User: The target is the T9SS type A sorting domain-containing protein from Phaeodactylibacter xiamenensis.

Target sequence: WPNPAYRSVTLSLGAPLEAPAQARLMDGLGRAVRAWALPHGDTQHQLDVDGLPAGIYWLKIDGYPDAKRLMISR

Starting minibinder: SPQTVTINPGEENFSEEDIKGVAEIVKKYLYNEEKAREKAIEFLVKRRVARGQDEEEARRKLENDEDLEDMVAAQYEELRAQ

Predicted structure:
Amino acid sequence: WPNPAYRSVTLSLGAPLEAPAQARLMDGLGRAVRAWALPHGDTQHQLDVDGLPAGIYWLKIDGYPDAKRLMISR
Amino acid sequence: SPQTVTINPGEENFSEEDIKGVAEIVKKYLYNEEKAREKAIEFLVKRRVARGQDEEEARRKLENDEDLEDMVAAQYEELRAQ
Repeated sequence: WPNPAYRSVTLSLGAPLEAPAQARLMDGLGRAVRAWALPHGDTQHQLDVDGLPAGIYWLKIDGYPDAKRLMISR
Repeated sequence: SPQTVTINPGEENFSEEDIKGVAEIVKKYLYNEEKAREKAIEFLVKRRVARGQDEEEARRKLENDEDLEDMVAAQYEELRAQ
């Protein structure tokens, strides 16, 4: 059975952003590999991760000091 | 989408600077993954204590942190492939 590739990740914030912000996806070494603009007012955002190799990544959002671990499966 | 990532303040453990600092330590101790993890924990403990956390509690949490274990292993694999 082929596993479906993850093409996007839903980012759920605890509160709506007060201003536009950037999300950055970092690889295991902390190097930025993708970035997205996050409009203010929403608590959920779709982040396209299509084309990235499977592995561990770190998602950093402006205004949040710590990064969140993200596993991409293929 | 089958994956949702929820971000709240609270229990998020590692800053960008933490991840990069651990990577530099793994690079330095590439000959011994257990030593690299030990040194990464010492590095992170010092940073947490500098922010006002109790040393013994910070060390205990980091020694049992699955995200840190995964971070070091992934960095080790990546850096050895170079």

The structures and changes in binding discussed here are all computed, not measured.

Is the I7F+N13G mutant predicted to bind the target more tightly than the starting design?

Model: Yes, far more tightly. Binder residue 7 lies in a strand paired with the target's Ser12 and Gly14. As isoleucine it touches the target's Leu11, Ile61, Tyr64 and Lys68; phenylalanine also reaches Leu59, plausibly filling this largely hydrophobic patch better. In the following loop, Asn13 only grazes the target's Asp66, whereas Gly13 hydrogen-bonds to it through the backbone. Either substitution could account for the gain, and both enter the working design.

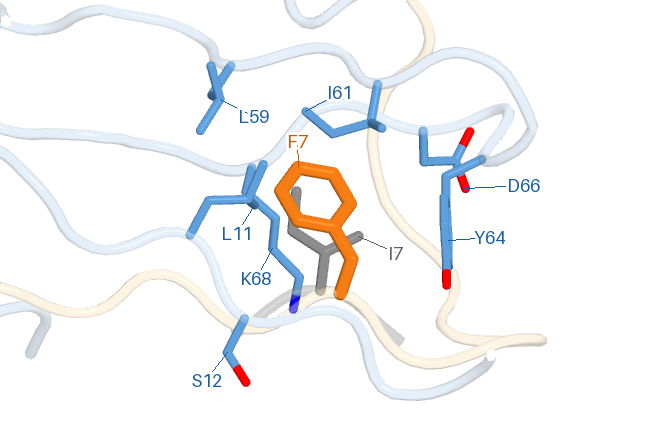
I7F near target Leu11, Leu59, Ile61 and Tyr64, with the old side chain gray, the new one orange and target residues blue. In every panel, a dashed line is a polar contact in that particular model; the discussion ignores those that don't recur across predictions.

User: How does T4Y+V5S+F7H+D67W fare against the working design in the predictions?

Model: It fares worse and is dropped. The binder's strand pairing shifts, with Tyr4 taking over Val5's backbone bonds to target Thr10 and Ser12. Ser5 hardly reaches the target, and His7 keeps none of Phe7's contacts. Trp67 leans against the target's Trp58, Lys68 and Arg69 but gives up the Arg69 salt bridge. Losing the strand's hydrophobic anchors is a likely cost.

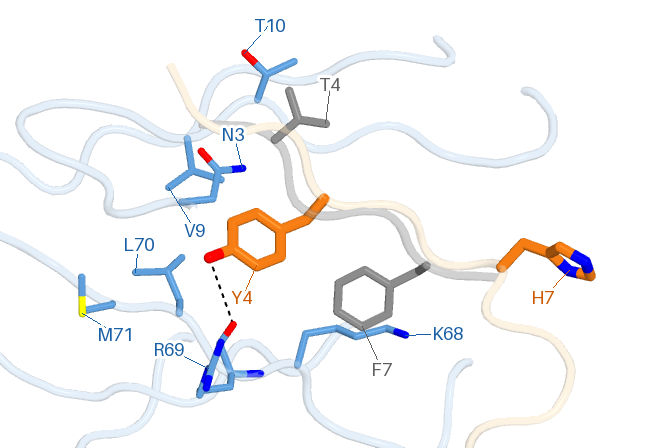
T4Y and F7H with target Val9, Thr10, Lys68, Arg69 and Leu70.

User: Where does Q3E+V5T+F7Y+L79F stand in predicted binding?

Model: About level, so the working design stays. Binder Glu3, Thr5 and Tyr7 preserve the strand pairing. Thr5 trades target Leu59 and Lys68 for Val9 and Leu11, while Tyr7 leaves Leu11 and Leu59 but gains Lys60 and a hydrogen bond to the Asp66 backbone. Phe79 covers target Leu29 as leucine does. Similar shapes seem to be tolerated.

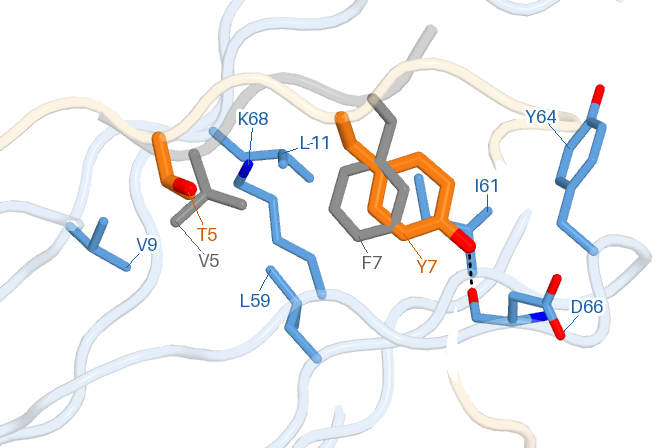
F7Y and V5T among target Val9, Leu11, Ile61, Tyr64 and Asp66.

User: Is Q3E+S15T expected to bind more tightly?

Model: No, about as tightly, and it is not adopted. Binder residue 3 bonds to target Thr10 through its backbone, which glutamate does as well as glutamine. Loop residue 15 only skims the target's Pro65 and Asp66, whether serine or threonine.

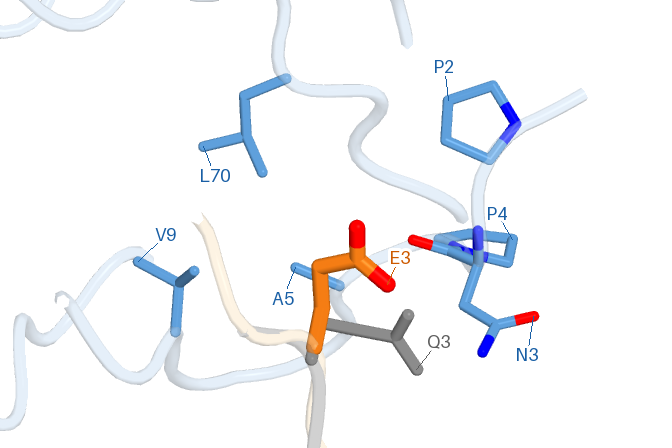
Q3E beside target Asn3, Ala5 and Val9.

User: How does T6E+E16D+A58V+M71L fare in the models?

Model: Far worse, so it is discarded. In the binder's strand, Glu6 mostly loses Thr6's contact with target Ser12. In its helices, Asp16 keeps the salt bridge to target Arg24, Leu71 still meets target Trp58, and residue 58 remains off the interface. These modest changes do not explain so large a drop.

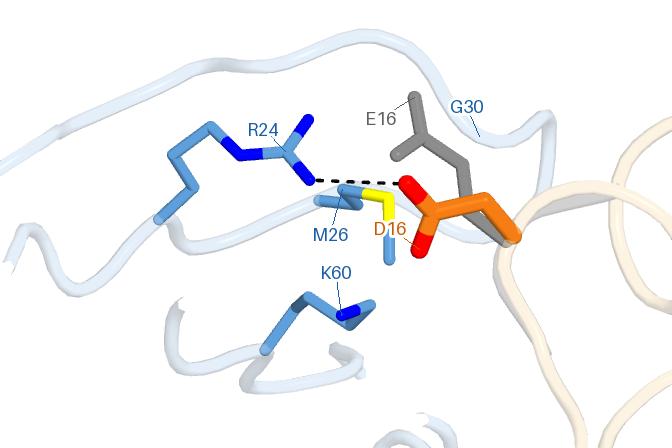
E16D with target Arg24, Met26 and Lys60.

User: Where do the predictions place Q3E+G13N+S15D+E55P?

Model: Far behind the working design. Binder Asn13 rests against target Asp66 without glycine's backbone hydrogen bond, and Asp15 puts a negative charge near that same acid. Pro55 is away from the target but could disturb the binder's third helix. Glu3 adds a bond to the target's Asn3 backbone and, being tolerated earlier, is the least likely culprit.

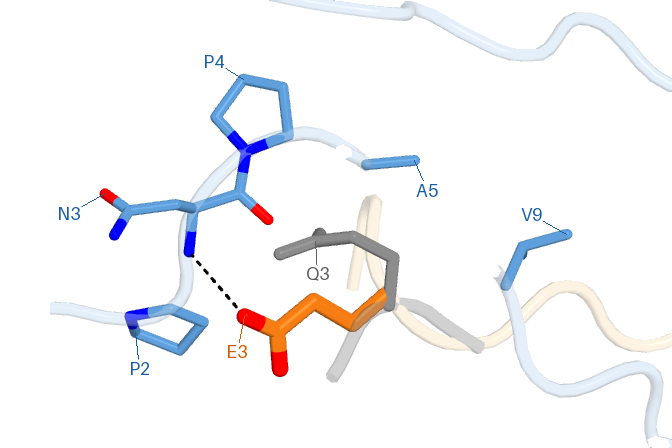
Q3E near target Pro2, Asn3 and Pro4.

User: Does T6V+E11N+Q75R+E78D bind more tightly in the models?

Model: No, far less tightly, and no reliable placement on the target emerges. In the working design, binder Thr6 touches target Ser12, Glu11 pairs with Lys68, and Gln75 and Glu78 lie against Leu29, with Gln75 also bonding to the Gly28 backbone. Which change matters most cannot be told.

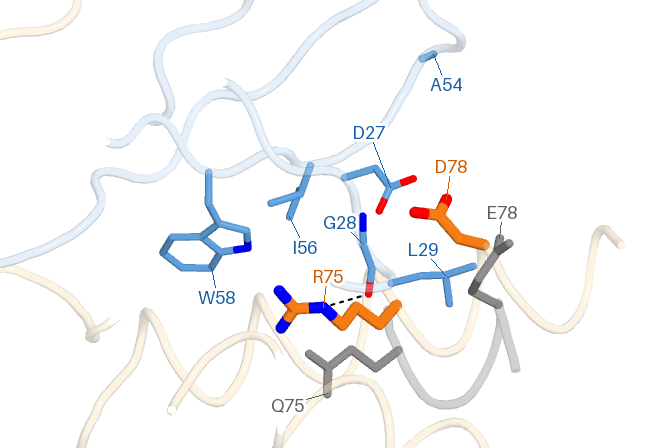
Q75R and E78D with target Asp27, Gly28 and Leu29.

User: How is E12N+G13L+I19M+A74L predicted to fare?

Model: Far worse, again with an uncertain binding position. Binder Glu12 has little contact to lose, but Gly13 bonds to target Asp66, Ile19 sits against Trp58 and Ala74 against Ile56. Bulky leucines replacing two very small residues might crowd the interface, though that is conjecture.

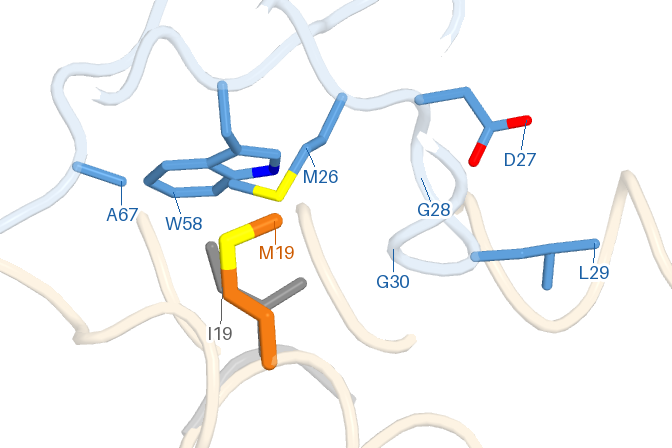
I19M near target Met26, Leu29 and Trp58.

User: Where does Q3E+F7Q+G13N+I19M stand in the predictions?

Model: Far behind, with no dependable model of the complex. Besides altering binder residues 3 and 19, it removes both the ring that fills the patch around target Leu11 and Ile61 and the glycine beside Asp66. Polar glutamine is probably a poor match for that patch.

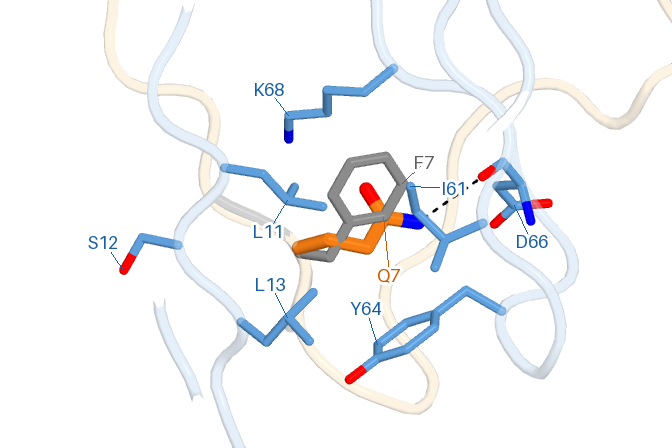
F7Q with target Leu11, Ile61, Tyr64 and Lys68.

User: Is T4H+E16Q predicted to bind more tightly?

Model: No, far less tightly. Binder His4 touches target Thr10 just as threonine does. Gln16 stays against target Met26 and gains a hydrogen bond to the Gly30 backbone, but cannot form the salt bridge with Arg24. That loss may contribute, although the earlier Asp16 mutant keeps the bridge and also falls far behind.

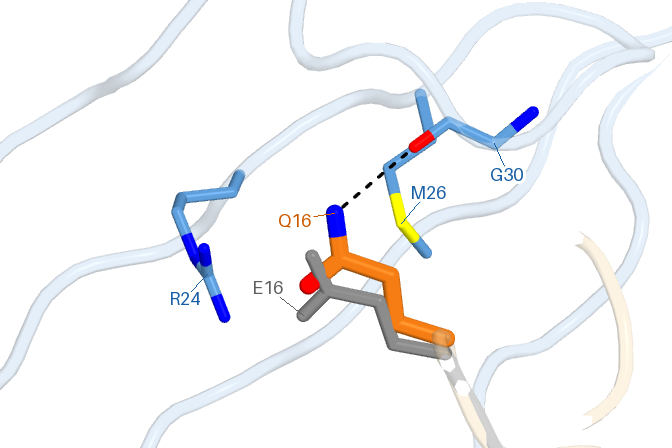
E16Q with target Arg24, Met26 and Gly30.

User: How does E11D+K20S fare by prediction?

Model: Far worse. In the binder's loop, the shorter Asp11 still forms a salt bridge with target Lys68. In its first helix, Ser20 loses lysine's contact with target Gly30 and only brushes Leu29. Binder Asp67 also stops resting against target Arg69. Keeping the charge at position 11 is evidently not enough for this pair.

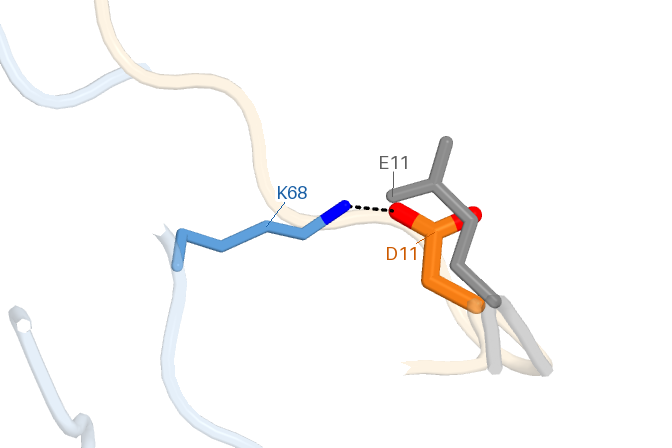
E11D beside target Lys68.

User: Where is V5A+E78Y expected to stand?

Model: Behind the working design. Binder Ala5 maintains the strand's backbone bonds but loses valine's contacts with target Leu59 and Lys68. Tyr78 spreads from target Leu29 onto Asp27 and Gly28. A plausible reading is that the wider contact there fails to repay the space left empty under the strand.

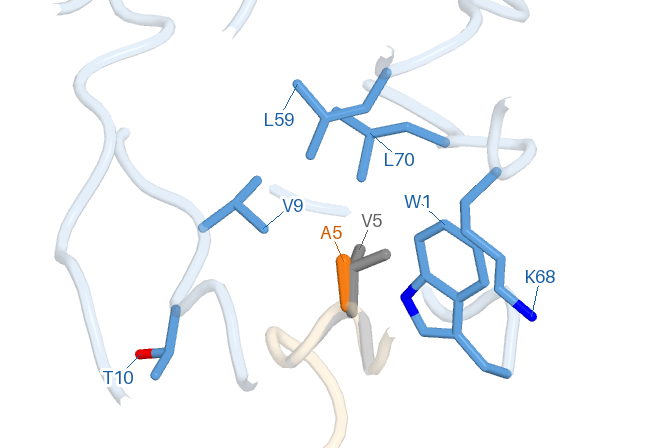
V5A with target Val9, Thr10, Leu59 and Lys68.

User: Do the models have Q3M+T6S+N8I+D67Y binding more tightly?

Model: No, less tightly. Binder Met3 adds contacts with target Leu70 and Met71, Ser6 exchanges its Ser12 contact for a backbone bond to Lys68, and Ile8 loses asparagine's faint touch on the target. Tyr67 still lies along target Arg69 but without the salt bridge, a possible cost shared with the earlier Trp67 mutant.

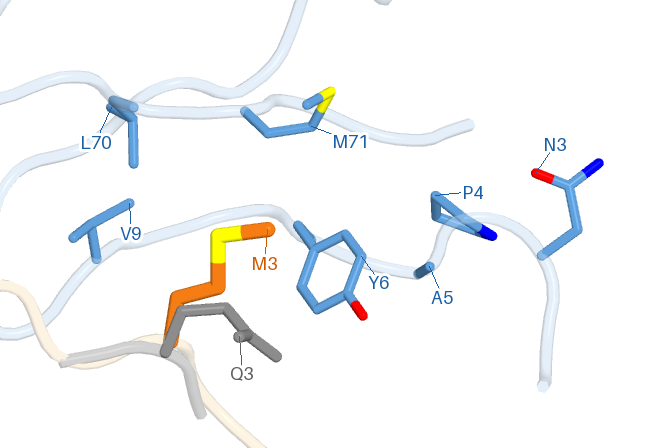
Q3M near target Val9, Leu70 and Met71.

User: How does E11A+A74L fare in the predictions?

Model: Far worse. Binder Ala11 cannot form the salt bridge to target Lys68, and Thr6 loses touch with target Ser12. Leu74 meets target Ile56 as alanine does, gaining no new partner for its bulk. Both substitutions are suspect, as the other mutants altering Glu11 or adding Leu74 also fall far behind.

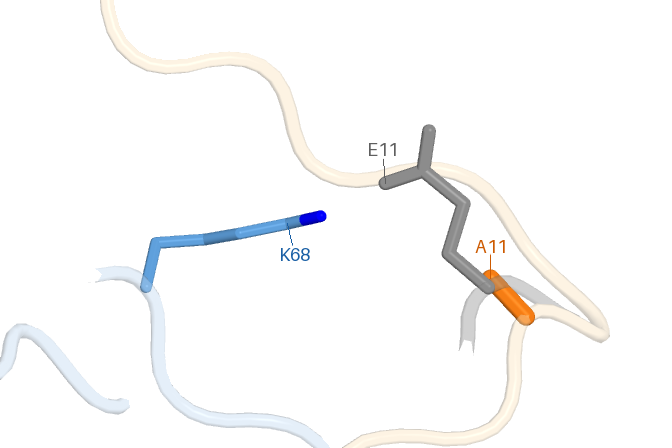
E11A beside target Lys68.

User: Where do the models put V5E+E11M+I19L+D70S?

Model: Far behind, and they cannot place it with confidence. It removes the binder acids that pair with target Lys68 and Arg69, reshapes the side chain against Trp58, and puts a charge where Val5 meets target Leu59. Any of these could be costly.

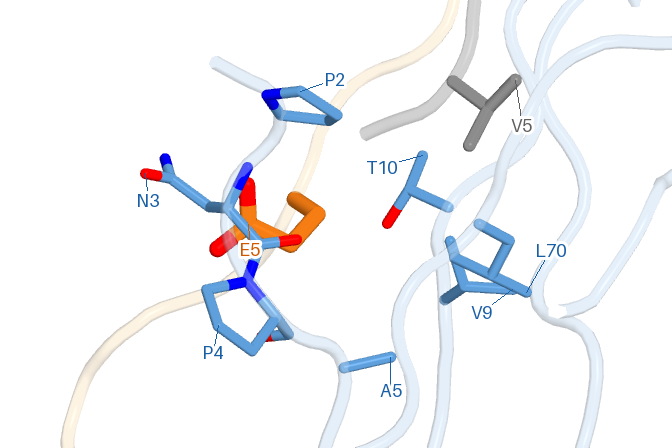
V5E laid onto the working design's pose, near target Val9, Thr10 and Leu70.

User: Is Q3A+G13D expected to bind more tightly?

Model: No, far less tightly, despite added contacts. Binder Ala3 keeps its backbone bond and touches target Asn3 and Ala5. Asp13 retains the bond to target Asp66 and gains a salt bridge with Lys68, but presses one acid against another. Since asparagine and leucine here also accompany large losses, the loop may need glycine's small size or backbone freedom.

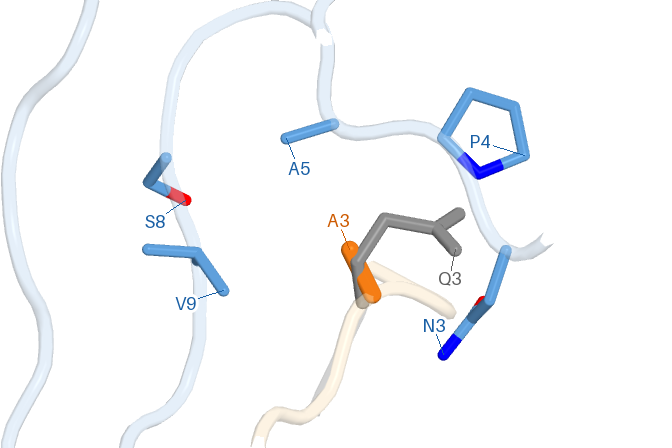
Q3A with target Asn3, Ala5 and Val9.

User: How is Q3N+Y31G+Y76F+E78I predicted to fare?

Model: It fares better and becomes the working design. In the binder's last helix, Ile78 touches target Gly28 as well as Leu29, offering a nonpolar surface that should suit the leucine. Asn3 keeps the backbone bond to target Thr10. Binder residues 31 and 76 have no lasting target contact before or after, but could act through the fold. Ile78 is the visible change at the interface, though its share is not isolated.

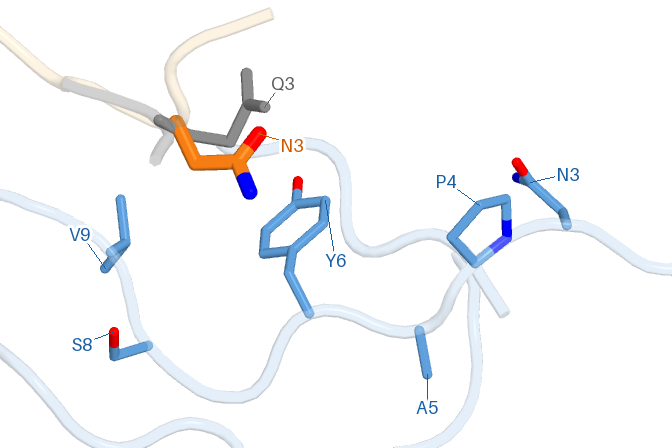
Q3N near target Asn3, Ala5 and Val9.

User: Where does E24Q+A74S stand against this new working design in predicted binding?

Model: About level, and it is not carried forward. Binder residue 24 stays clear of the target, and Ser74 touches target Ile56 as alanine does. Set beside the leucine mutants, this suggests that position 74 suits small side chains.

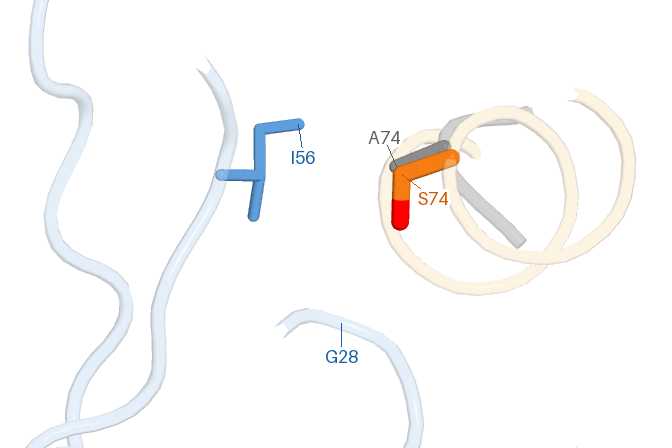
A74S with target Gly28 and Ile56.

User: Is P9G+E16I+E66K+I78E predicted to bind more tightly?

Model: No, less tightly. Binder Ile16 touches target Met26 and Lys60 but loses the Arg24 salt bridge. Glu78 pairs with target Arg31 while giving up Gly28. Gly9 just grazes target Tyr64, and Lys66 loses glutamate's slight contact with target Arg69. The result fits a preference for Glu16 and Ile78 without proving either.

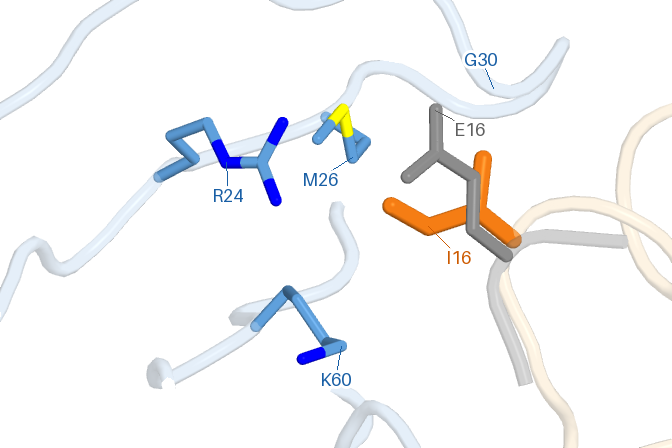
E16I with target Arg24, Met26 and Lys60.

User: Which design comes out best overall?

Model: The working design carrying Q3N+I7F+N13G+Y31G+Y76F+E78I, which has a confidently modelled interface and is predicted to bind far better than the start.

Its sequence: SPNTVTFNPGEEGFSEEDIKGVAEIVKKYLGNEEKAREKAIEFLVKRRVARGQDEEEARRKLENDEDLEDMVAAQFEILRAQ

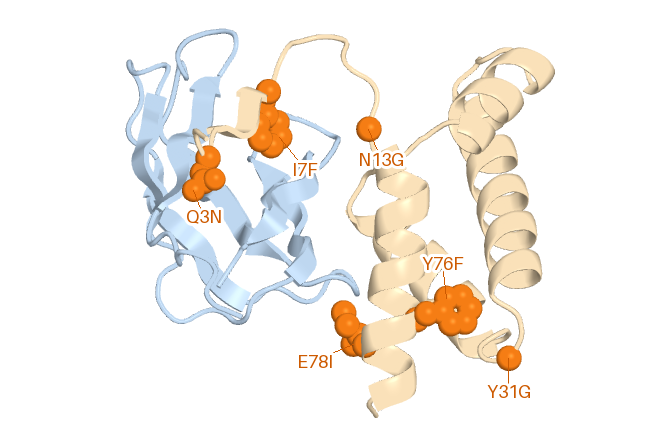
The whole final complex, with the target pale blue, the binder pale orange and side chains that differ from the start as orange spheres.

User: What does this target want from a binder?

Model: The predictions favor a binder strand paired with the target's Thr10, Ser12 and Gly14, anchored by a branched side chain at position 5 and an aromatic ring at 7. Valine and phenylalanine serve there, with threonine and tyrosine tolerated. The next loop does best with Gly13 beside target Asp66, and Phe14 against target Trp58.

They also favor acids facing the target's basic residues: Glu11 for Lys68, Glu16 for Arg24, and Asp67 and Asp70 for Arg69. The binder's helices supply largely nonpolar contact, with Ile19 and Met71 on target Trp58, a small residue 74 on Ile56, and Ala23, Gln75, Ile78 and Leu79 around Leu29.

Because substitutions come in groups, single-position preferences remain inferences. With that caveat, the predictions argue against serine, alanine or glutamate at binder position 5, histidine or glutamine at 7, a side chain at 13, bulk at 74, and replacing the paired acids, even by shortening Glu11 or Glu16 to aspartate.